# Replacing residues in a minibinder for a YdhG-like protein

The target was a YdhG-like domain-containing protein from unclassified Spirochaetota: MFYVMRTDATTVAEYLQQIPQQWKTLVDATRERLLASIPSGYDESLRWGMISYEVPLEVSGPTYNHQPLMFAALAAQKNYCSLYLSAIYSDPARRGQLEKAFDEIGKRPNLGKSCVRFTSLQDIPLEAIGNMLSQIPVDEFLTMYRRAKTL

The starting design was a 93-residue helical minibinder: DEEKEEDLRDAEIDFDVLAQVLIMALNDIVKNGDYNEEKVEEAKDMYQELKKQFEELEKLGGGDVLEEKEKQFEEVDRELEDILKKKEEKKKR

A model of the two together, with the target as the first chain:
Amino acid sequence: MFYVMRTDATTVAEYLQQIPQQWKTLVDATRERLLASIPSGYDESLRWGMISYEVPLEVSGPTYNHQPLMFAALAAQKNYCSLYLSAIYSDPARRGQLEKAFDEIGKRPNLGKSCVRFTSLQDIPLEAIGNMLSQIPVDEFLTMYRRAKTL
Amino acid sequence: DEEKEEDLRDAEIDFDVLAQVLIMALNDIVKNGDYNEEKVEEAKDMYQELKKQFEELEKLGGGDVLEEKEKQFEEVDRELEDILKKKEEKKKR
């Protein structure tokens, strides 16, 4: 039997079973913190081969790519885990807070193209990230996304 | 072929996430109307990275995906150009 890992999963539960064993504990712990911190109104789903925390289209209305807006997303990759933080990266003040959070734990961020890459909980300021996410309710996130002119 | 298909999907995700981040950063600049130098420079840096990600999609042979991403890239490019023009207009006295 041949597997196409992560692309075959349609639920978060399936995804968690299919990711490499070396990342299961790290992903589980990260997910627990995200679930505890992310405000109500965001949905958890499997999207793009990732655990996505997103605003449903029926709440946001049309989006630029016709997909639910990503608030955050968590993925296990071959060599690291990635935590996508679109709600933080879109705001310079929150990016500054993220940088300070890394400084406080004495770590330099391993930044991808809109994500934090990490291989252990010690390398990421997850409590601070959770606190930052907890302060962004759906209405505020949508305000950050919308232009005054767009319908 | 499977590895190349995974690379294409990863490139699509990277483009989509950064495009969303950049759109939100541009909207913040427009809403505040002050065209803060730091915010504008960060948006320009994100645009350059988005351009690199689009080029990666082209390299990977994106097909139908590339066409949709090109439209999104062009829209973001236009919005950034508009912001740069407005910033220059505010600097003239």

The binder's first helix lay across the site, from the target's W48, M50, M70 and Y84 to its F141, M144 and Y145. The second helix reached the target's P92, R95 and K113, and the third met its Y64 and R147. Every structure and binding effect described here came from computation, not experiment. Replacements always refer to the binder.

Variant 1. D14->G, V17->F, N27->D and Q53->W were tried together. D14 had hydrogen-bonded to the target's Y84, V17 had sat against M70, Y84 and S114, N27 had bonded to the Y145 backbone, and Q53 had touched K113. With these applied, predicted binding went down sharply. The complex could not be placed reliably, so no particular replacement could be blamed.

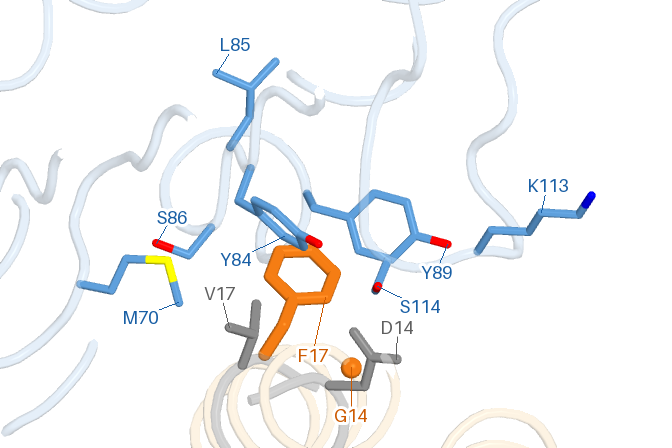
V17->F and D14->G near the target's M70, Y84 and K113, with old side chains gray, new ones orange and target residues blue. In every panel, a dashed line is a polar contact in that particular model; the discussion ignores those that don't recur across predictions.

Variant 2. E42->L replaced a second-helix glutamate that formed a salt bridge with the target's R95. Under this replacement, predicted affinity went up. The leucine lay against the target's D91, P92 and R95, suggesting that covering this patch with a nonpolar side chain was worth more than an exposed charge pair. This design became the current lead.

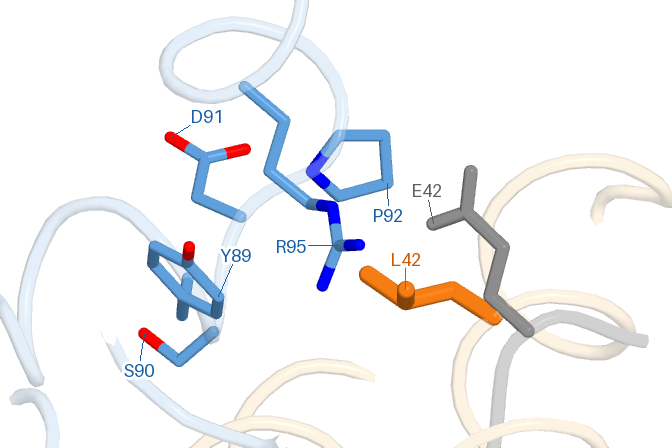
E42->L beside the target's D91, P92 and R95.

Variant 3. Q72->N shortened a third-helix residue that touched the target's Y64 and hydrogen-bonded to its backbone. Modelled binding held, and the current lead was kept. Asparagine still touched Y64 but lacked the bond, which apparently mattered little.

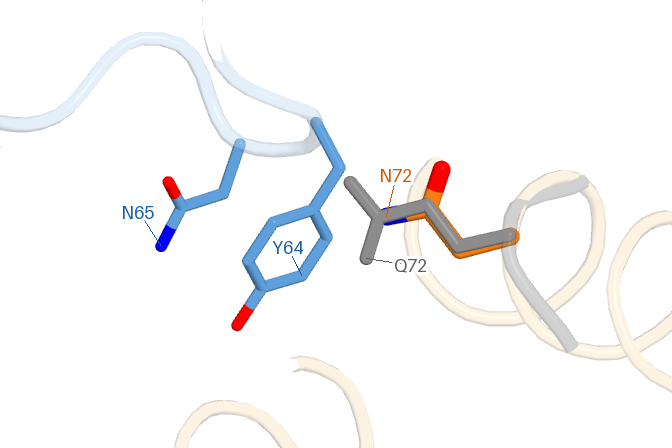
Q72->N beside the target's Y64 and N65.

Variant 4. This combined D14->F, A19->S, M24->Q and Q72->N. D14 by now only grazed the target's K113, A19 and Q72 touched Y64, and M24 nestled among A87, S90, F141, M144 and Y145. Afterward, predicted affinity was much lower. Q24 lost the target's A87 and S90, while F14 rested on K113. A polar amide in a largely hydrophobic pocket was a plausible cause, though only Q72->N had been tested alone.

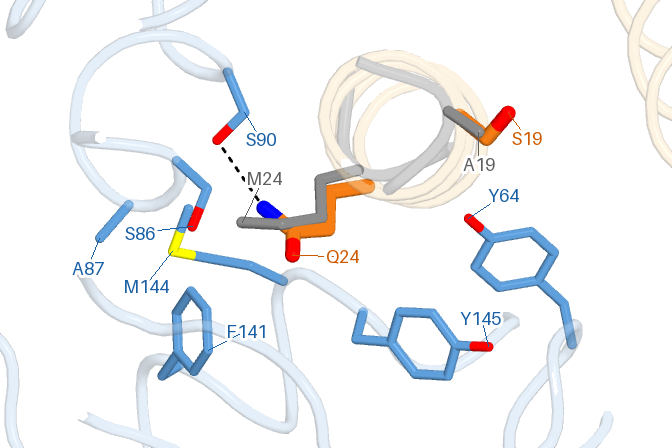
M24->Q and A19->S with the target's Y64, F141, M144 and Y145.

Variant 5. Q72->Y put a ring in place of the glutamine bonded to the target's Y64 backbone. Relative to the current lead, it was predicted to be neutral and was not adopted. Tyrosine touched Y64 without the hydrogen bond, and its extra bulk seemed to add nothing.

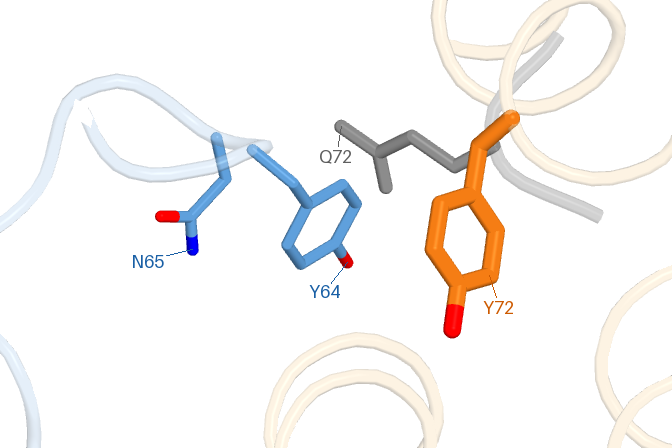
Q72->Y next to the target's Y64 and N65.

Variant 6. D14->E lengthened the first-helix aspartate that only just reached the target's K113. With it applied, computed binding went up. E14 hydrogen-bonded to the target's Y84, probably because the extra methylene gave the carboxylate more reach, and the binder's L42 also picked up the target's S90. The current lead now carried E14 and L42.

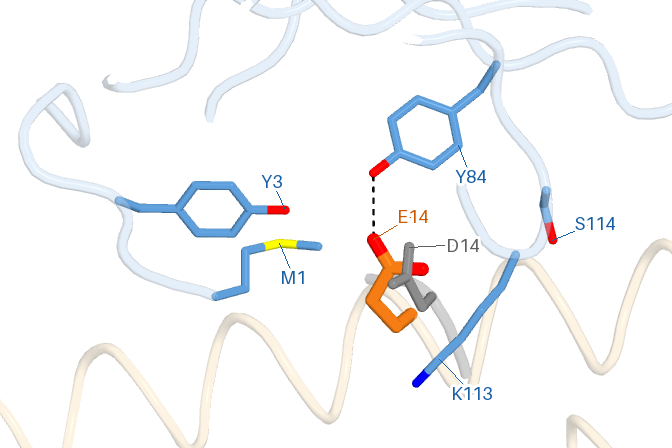
D14->E near the target's Y84, K113 and S114.

Variant 7. L42->D put an acid where leucine covered the target's S90, D91, P92 and R95. Under it, predicted affinity went down. Aspartate formed a salt bridge with R95 but gave up the other contacts, again suggesting that coverage counted for more than charge here.

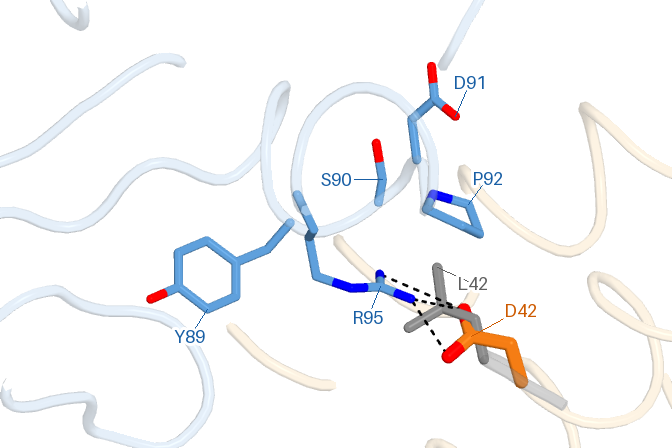
L42->D with the target's S90, D91, P92 and R95.

Variant 8. V17->A, V30->I, K31->Y and Q53->H came together. V17 had touched the target's M70, Y84 and S114, V30 had brushed R147, K31 had bonded to the T143 and R146 backbones, and Q53 had bonded to K113. Modelled binding worsened greatly. A17 kept only Y84, I30 skimmed the target's K149, and neither Y31 nor H53 retained the hydrogen bonds. Thinner packing and lost bonds could both have contributed.

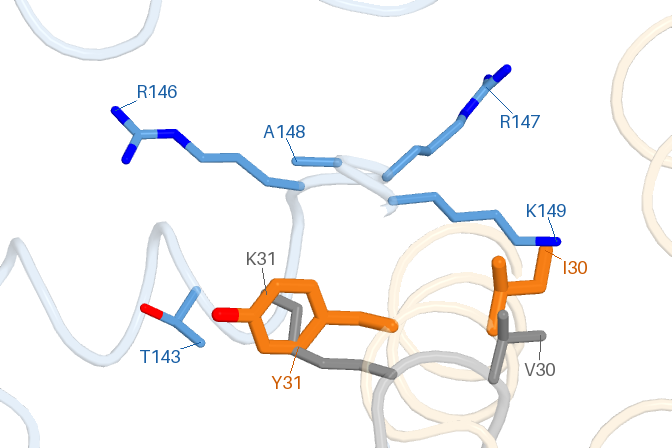
K31->Y and V30->I by the target's T143, R146, R147, A148 and K149.

Variant 9. The replacements were E14->P, A19->G, K31->I and E79->Q. The old residues had engaged, respectively, the target's Y84, its Y64, its T143 and R146 backbones, and its R147. Afterward, predicted affinity was lower. The binder shifted, P14 met the target's V4, W48 and M50, and the hydrogen bonds and salt bridge of the replaced residues disappeared. Proline and glycine also tend to destabilize helices, but the individual effects could not be separated.

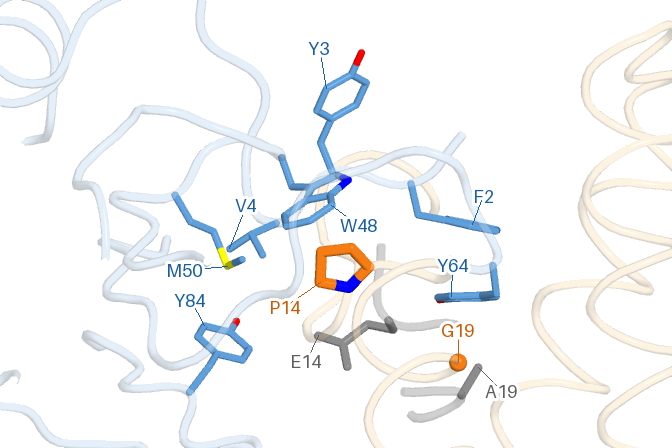
E14->P and A19->G near the target's V4, W48, M50, Y64 and Y84.

Variant 10. This joined R9->Q, D10->V, M24->Y and Q72->W. R9 had sat near the target's like-charged R6, D10 had paired with R6, M24 had filled the pocket by F141, and Q72 had bonded to Y64. The set was predicted to be strongly detrimental. Y24 kept most pocket contacts, W72 still touched Y64, and both R6 interactions vanished. The lost salt bridge or a poorly fitting ring might have been responsible.

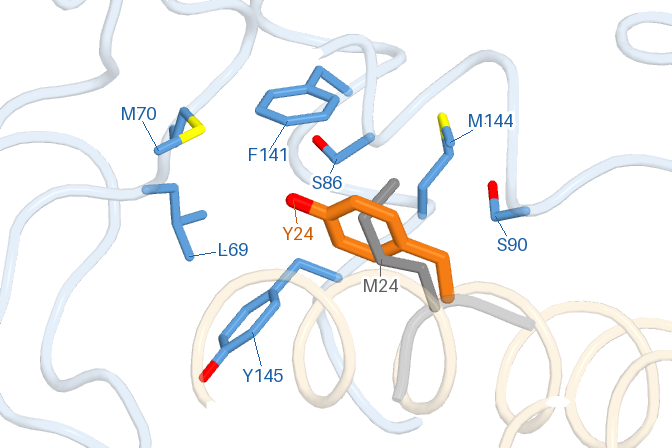
M24->Y among the target's S86, S90, F141, M144 and Y145.

Variant 11. K31->R exchanged the lysine that bonded to the target's T143 and R146 backbones and touched A148. With it applied, predicted binding stayed flat, and lysine remained. Arginine kept the T143 bond and the A148 contact, so either long, basic side chain seemed able to serve.

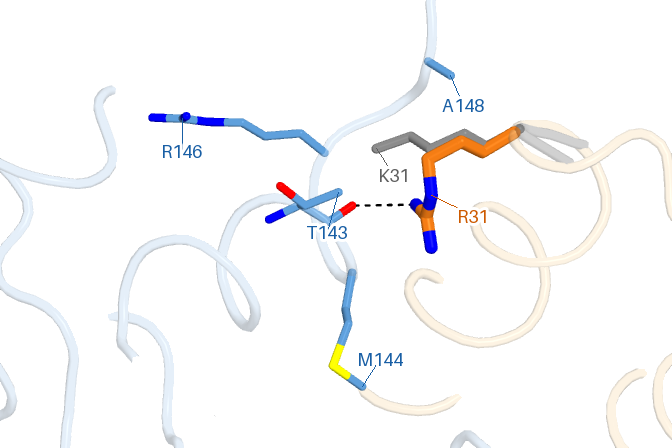
K31->R alongside the target's T143, R146 and A148.

Variant 12. L42->N placed an uncharged amide where leucine spanned the target's S90, D91, P92 and R95. Under it, computed affinity went down. Asparagine touched P92 and hydrogen-bonded to R95 but covered less of the patch. Since it lost ground as aspartate had, negative charge was unlikely to be the whole problem.

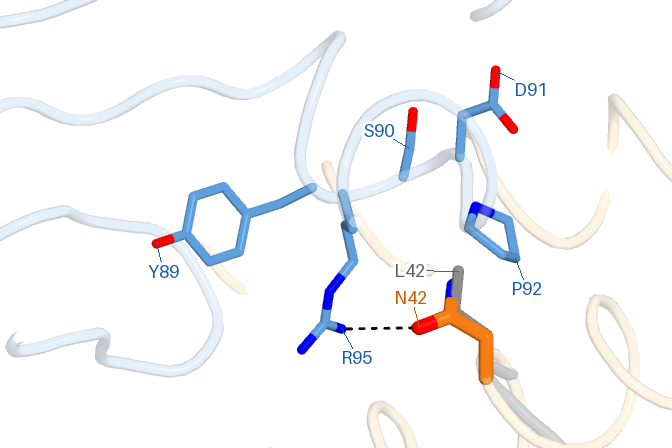
L42->N facing the target's S90, D91, P92 and R95.

Variant 13. A25->Y enlarged a first-helix alanine resting on the target's S90. Predicted binding worsened substantially. Tyrosine reached the target's P92 and R95 too, but the binder's V17, I23 and M24 each lost a contact. The ring may have crowded the patch that L42 already occupied and disturbed the helix's fit.

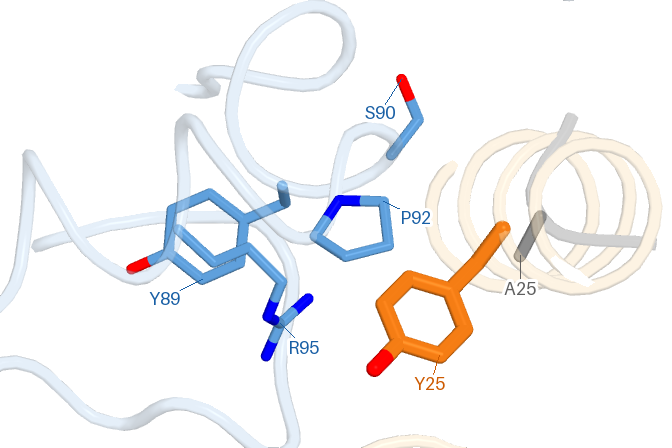
A25->Y against the target's S90, P92 and R95.

Variant 14. Q72->Y was tried again, now with E14 present, replacing the glutamine bonded to the target's Y64. Afterward, predicted affinity was about the same, so glutamine stayed. Tyrosine again touched Y64, and nearby contacts rearranged with no evident net benefit.

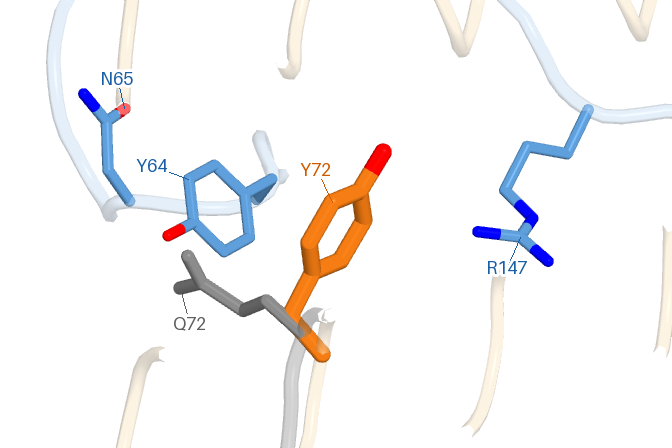
Q72->Y with the target's Y64, N65 and R147.

Variant 15. V17->I, V21->I, L26->Y and D82->E were made together. V17 had touched the target's M70, Y84 and S114, and V21 its S86, Y89 and S90, while L26 and D82 had no lasting target contact. The combination was predicted to be beneficial and became the current lead. I17 kept M70 and Y84, I21 added S114, and Y26 and E82 stayed off the target. E14 lost its bond to Y84. Fuller hydrophobic packing by the isoleucines was a reasonable explanation, although no replacement was isolated.

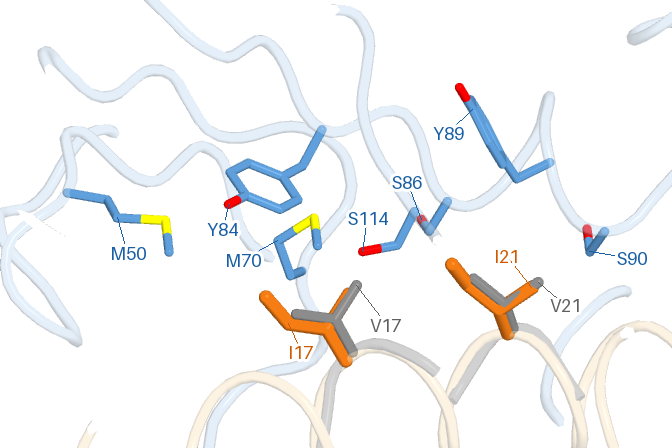
V21->I and V17->I over the target's M70, Y84, S86, Y89, S90 and S114.

Variant 16. E38->A trimmed a second-helix glutamate lying against the target's P92. With it applied, modelled binding stayed flat, and it was not retained. Alanine still touched P92, so the carboxylate was probably dispensable.

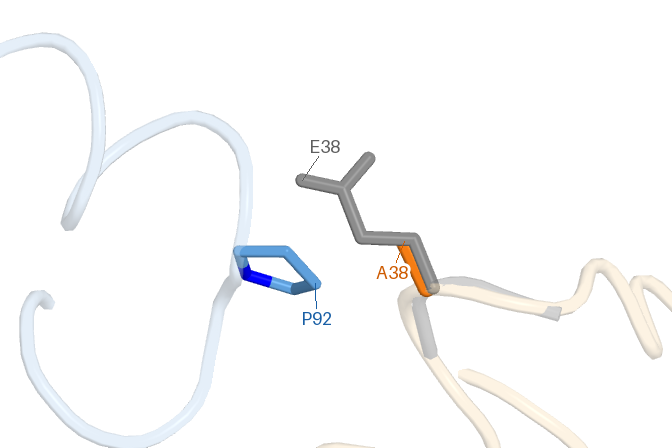
E38->A beside the target's P92.

Variant 17. D16->Q replaced a first-helix aspartate that shared a backbone hydrogen bond with the target's Y64. Under it, predicted affinity went down. Glutamine kept that bond, touched the target's W48 and bonded to N65. Farther along, the binder's N27 traded bonds to the target's T143, M144 and R146 backbones for one to Y145. That rearrangement may have offset the local gains, but the contacts gave no firm explanation.

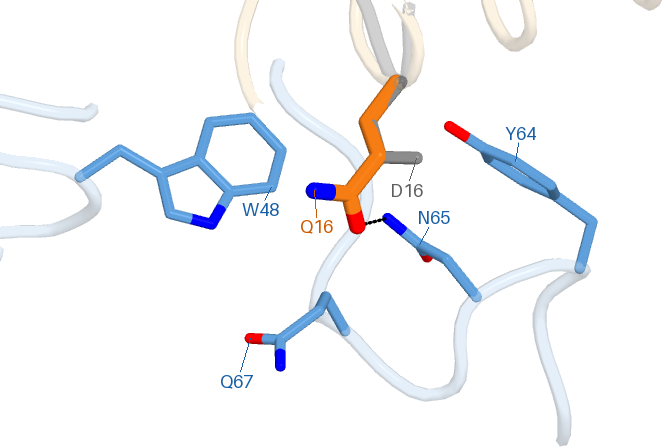
D16->Q near the target's W48, Y64 and N65.

Variant 18. M24->L replaced the methionine enclosed by the target's S86, A87, S90, F141, M144 and Y145. Computed binding held, so methionine stayed. Leucine kept all of those but A87, suggesting that the pocket accepted another aliphatic side chain of similar size. The binder's N27 again lost some backbone bonds, this time without apparent cost.

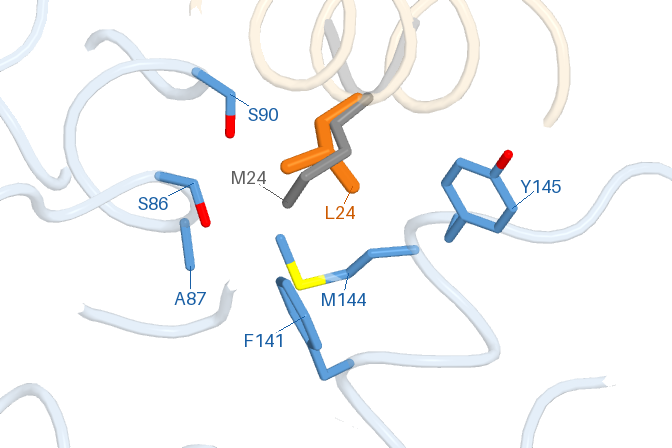
M24->L amid the target's S86, A87, S90, F141, M144 and Y145.

The best design was variant 15, carrying D14->E, V17->I, V21->I, L26->Y, E42->L and D82->E. It had a confidently modelled interface and was predicted to bind far better than the start.

Its sequence was: DEEKEEDLRDAEIEFDILAQILIMAYNDIVKNGDYNEEKVELAKDMYQELKKQFEELEKLGGGDVLEEKEKQFEEVDRELEEILKKKEEKKKR

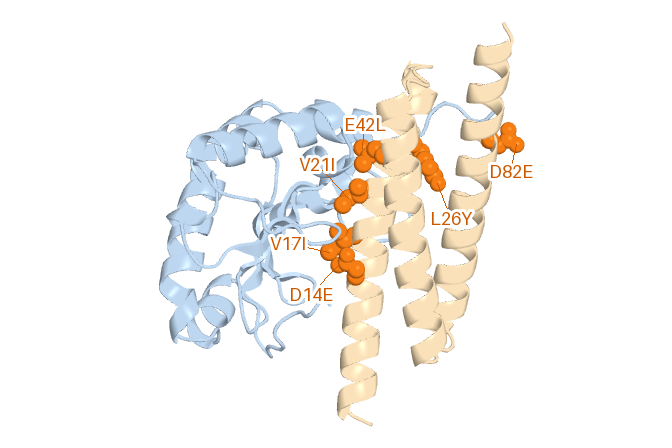
The final complex, with the target pale blue, the binder pale orange and side chains differing from the start as orange spheres.

Against this target, the predictions favored a hydrophobic stripe along the binder's first helix. Isoleucines at 17 and 21, tested only within a combination, covered the target's M70, Y84 and Y89, while methionine or leucine at 24 fitted beside its F141, M144 and Y145. On the second helix, position 42 favored leucine over acids or asparagine against the target's P92 and R95.

Around that core, the predictions preferred glutamate to aspartate at binder position 14, where it ended up bonded to the target's S114, and aspartate to glutamine at 16. The binder's N27 and a lysine or arginine at 31 bonded to the target's backbone around T143, while positions 38 and 72 tolerated change. The clearest things to avoid were a bulky ring at 25 and short polar residues at 42. Glutamine or tyrosine at 24, and alanine or phenylalanine at 17, were also suspect, though they appeared only in combinations.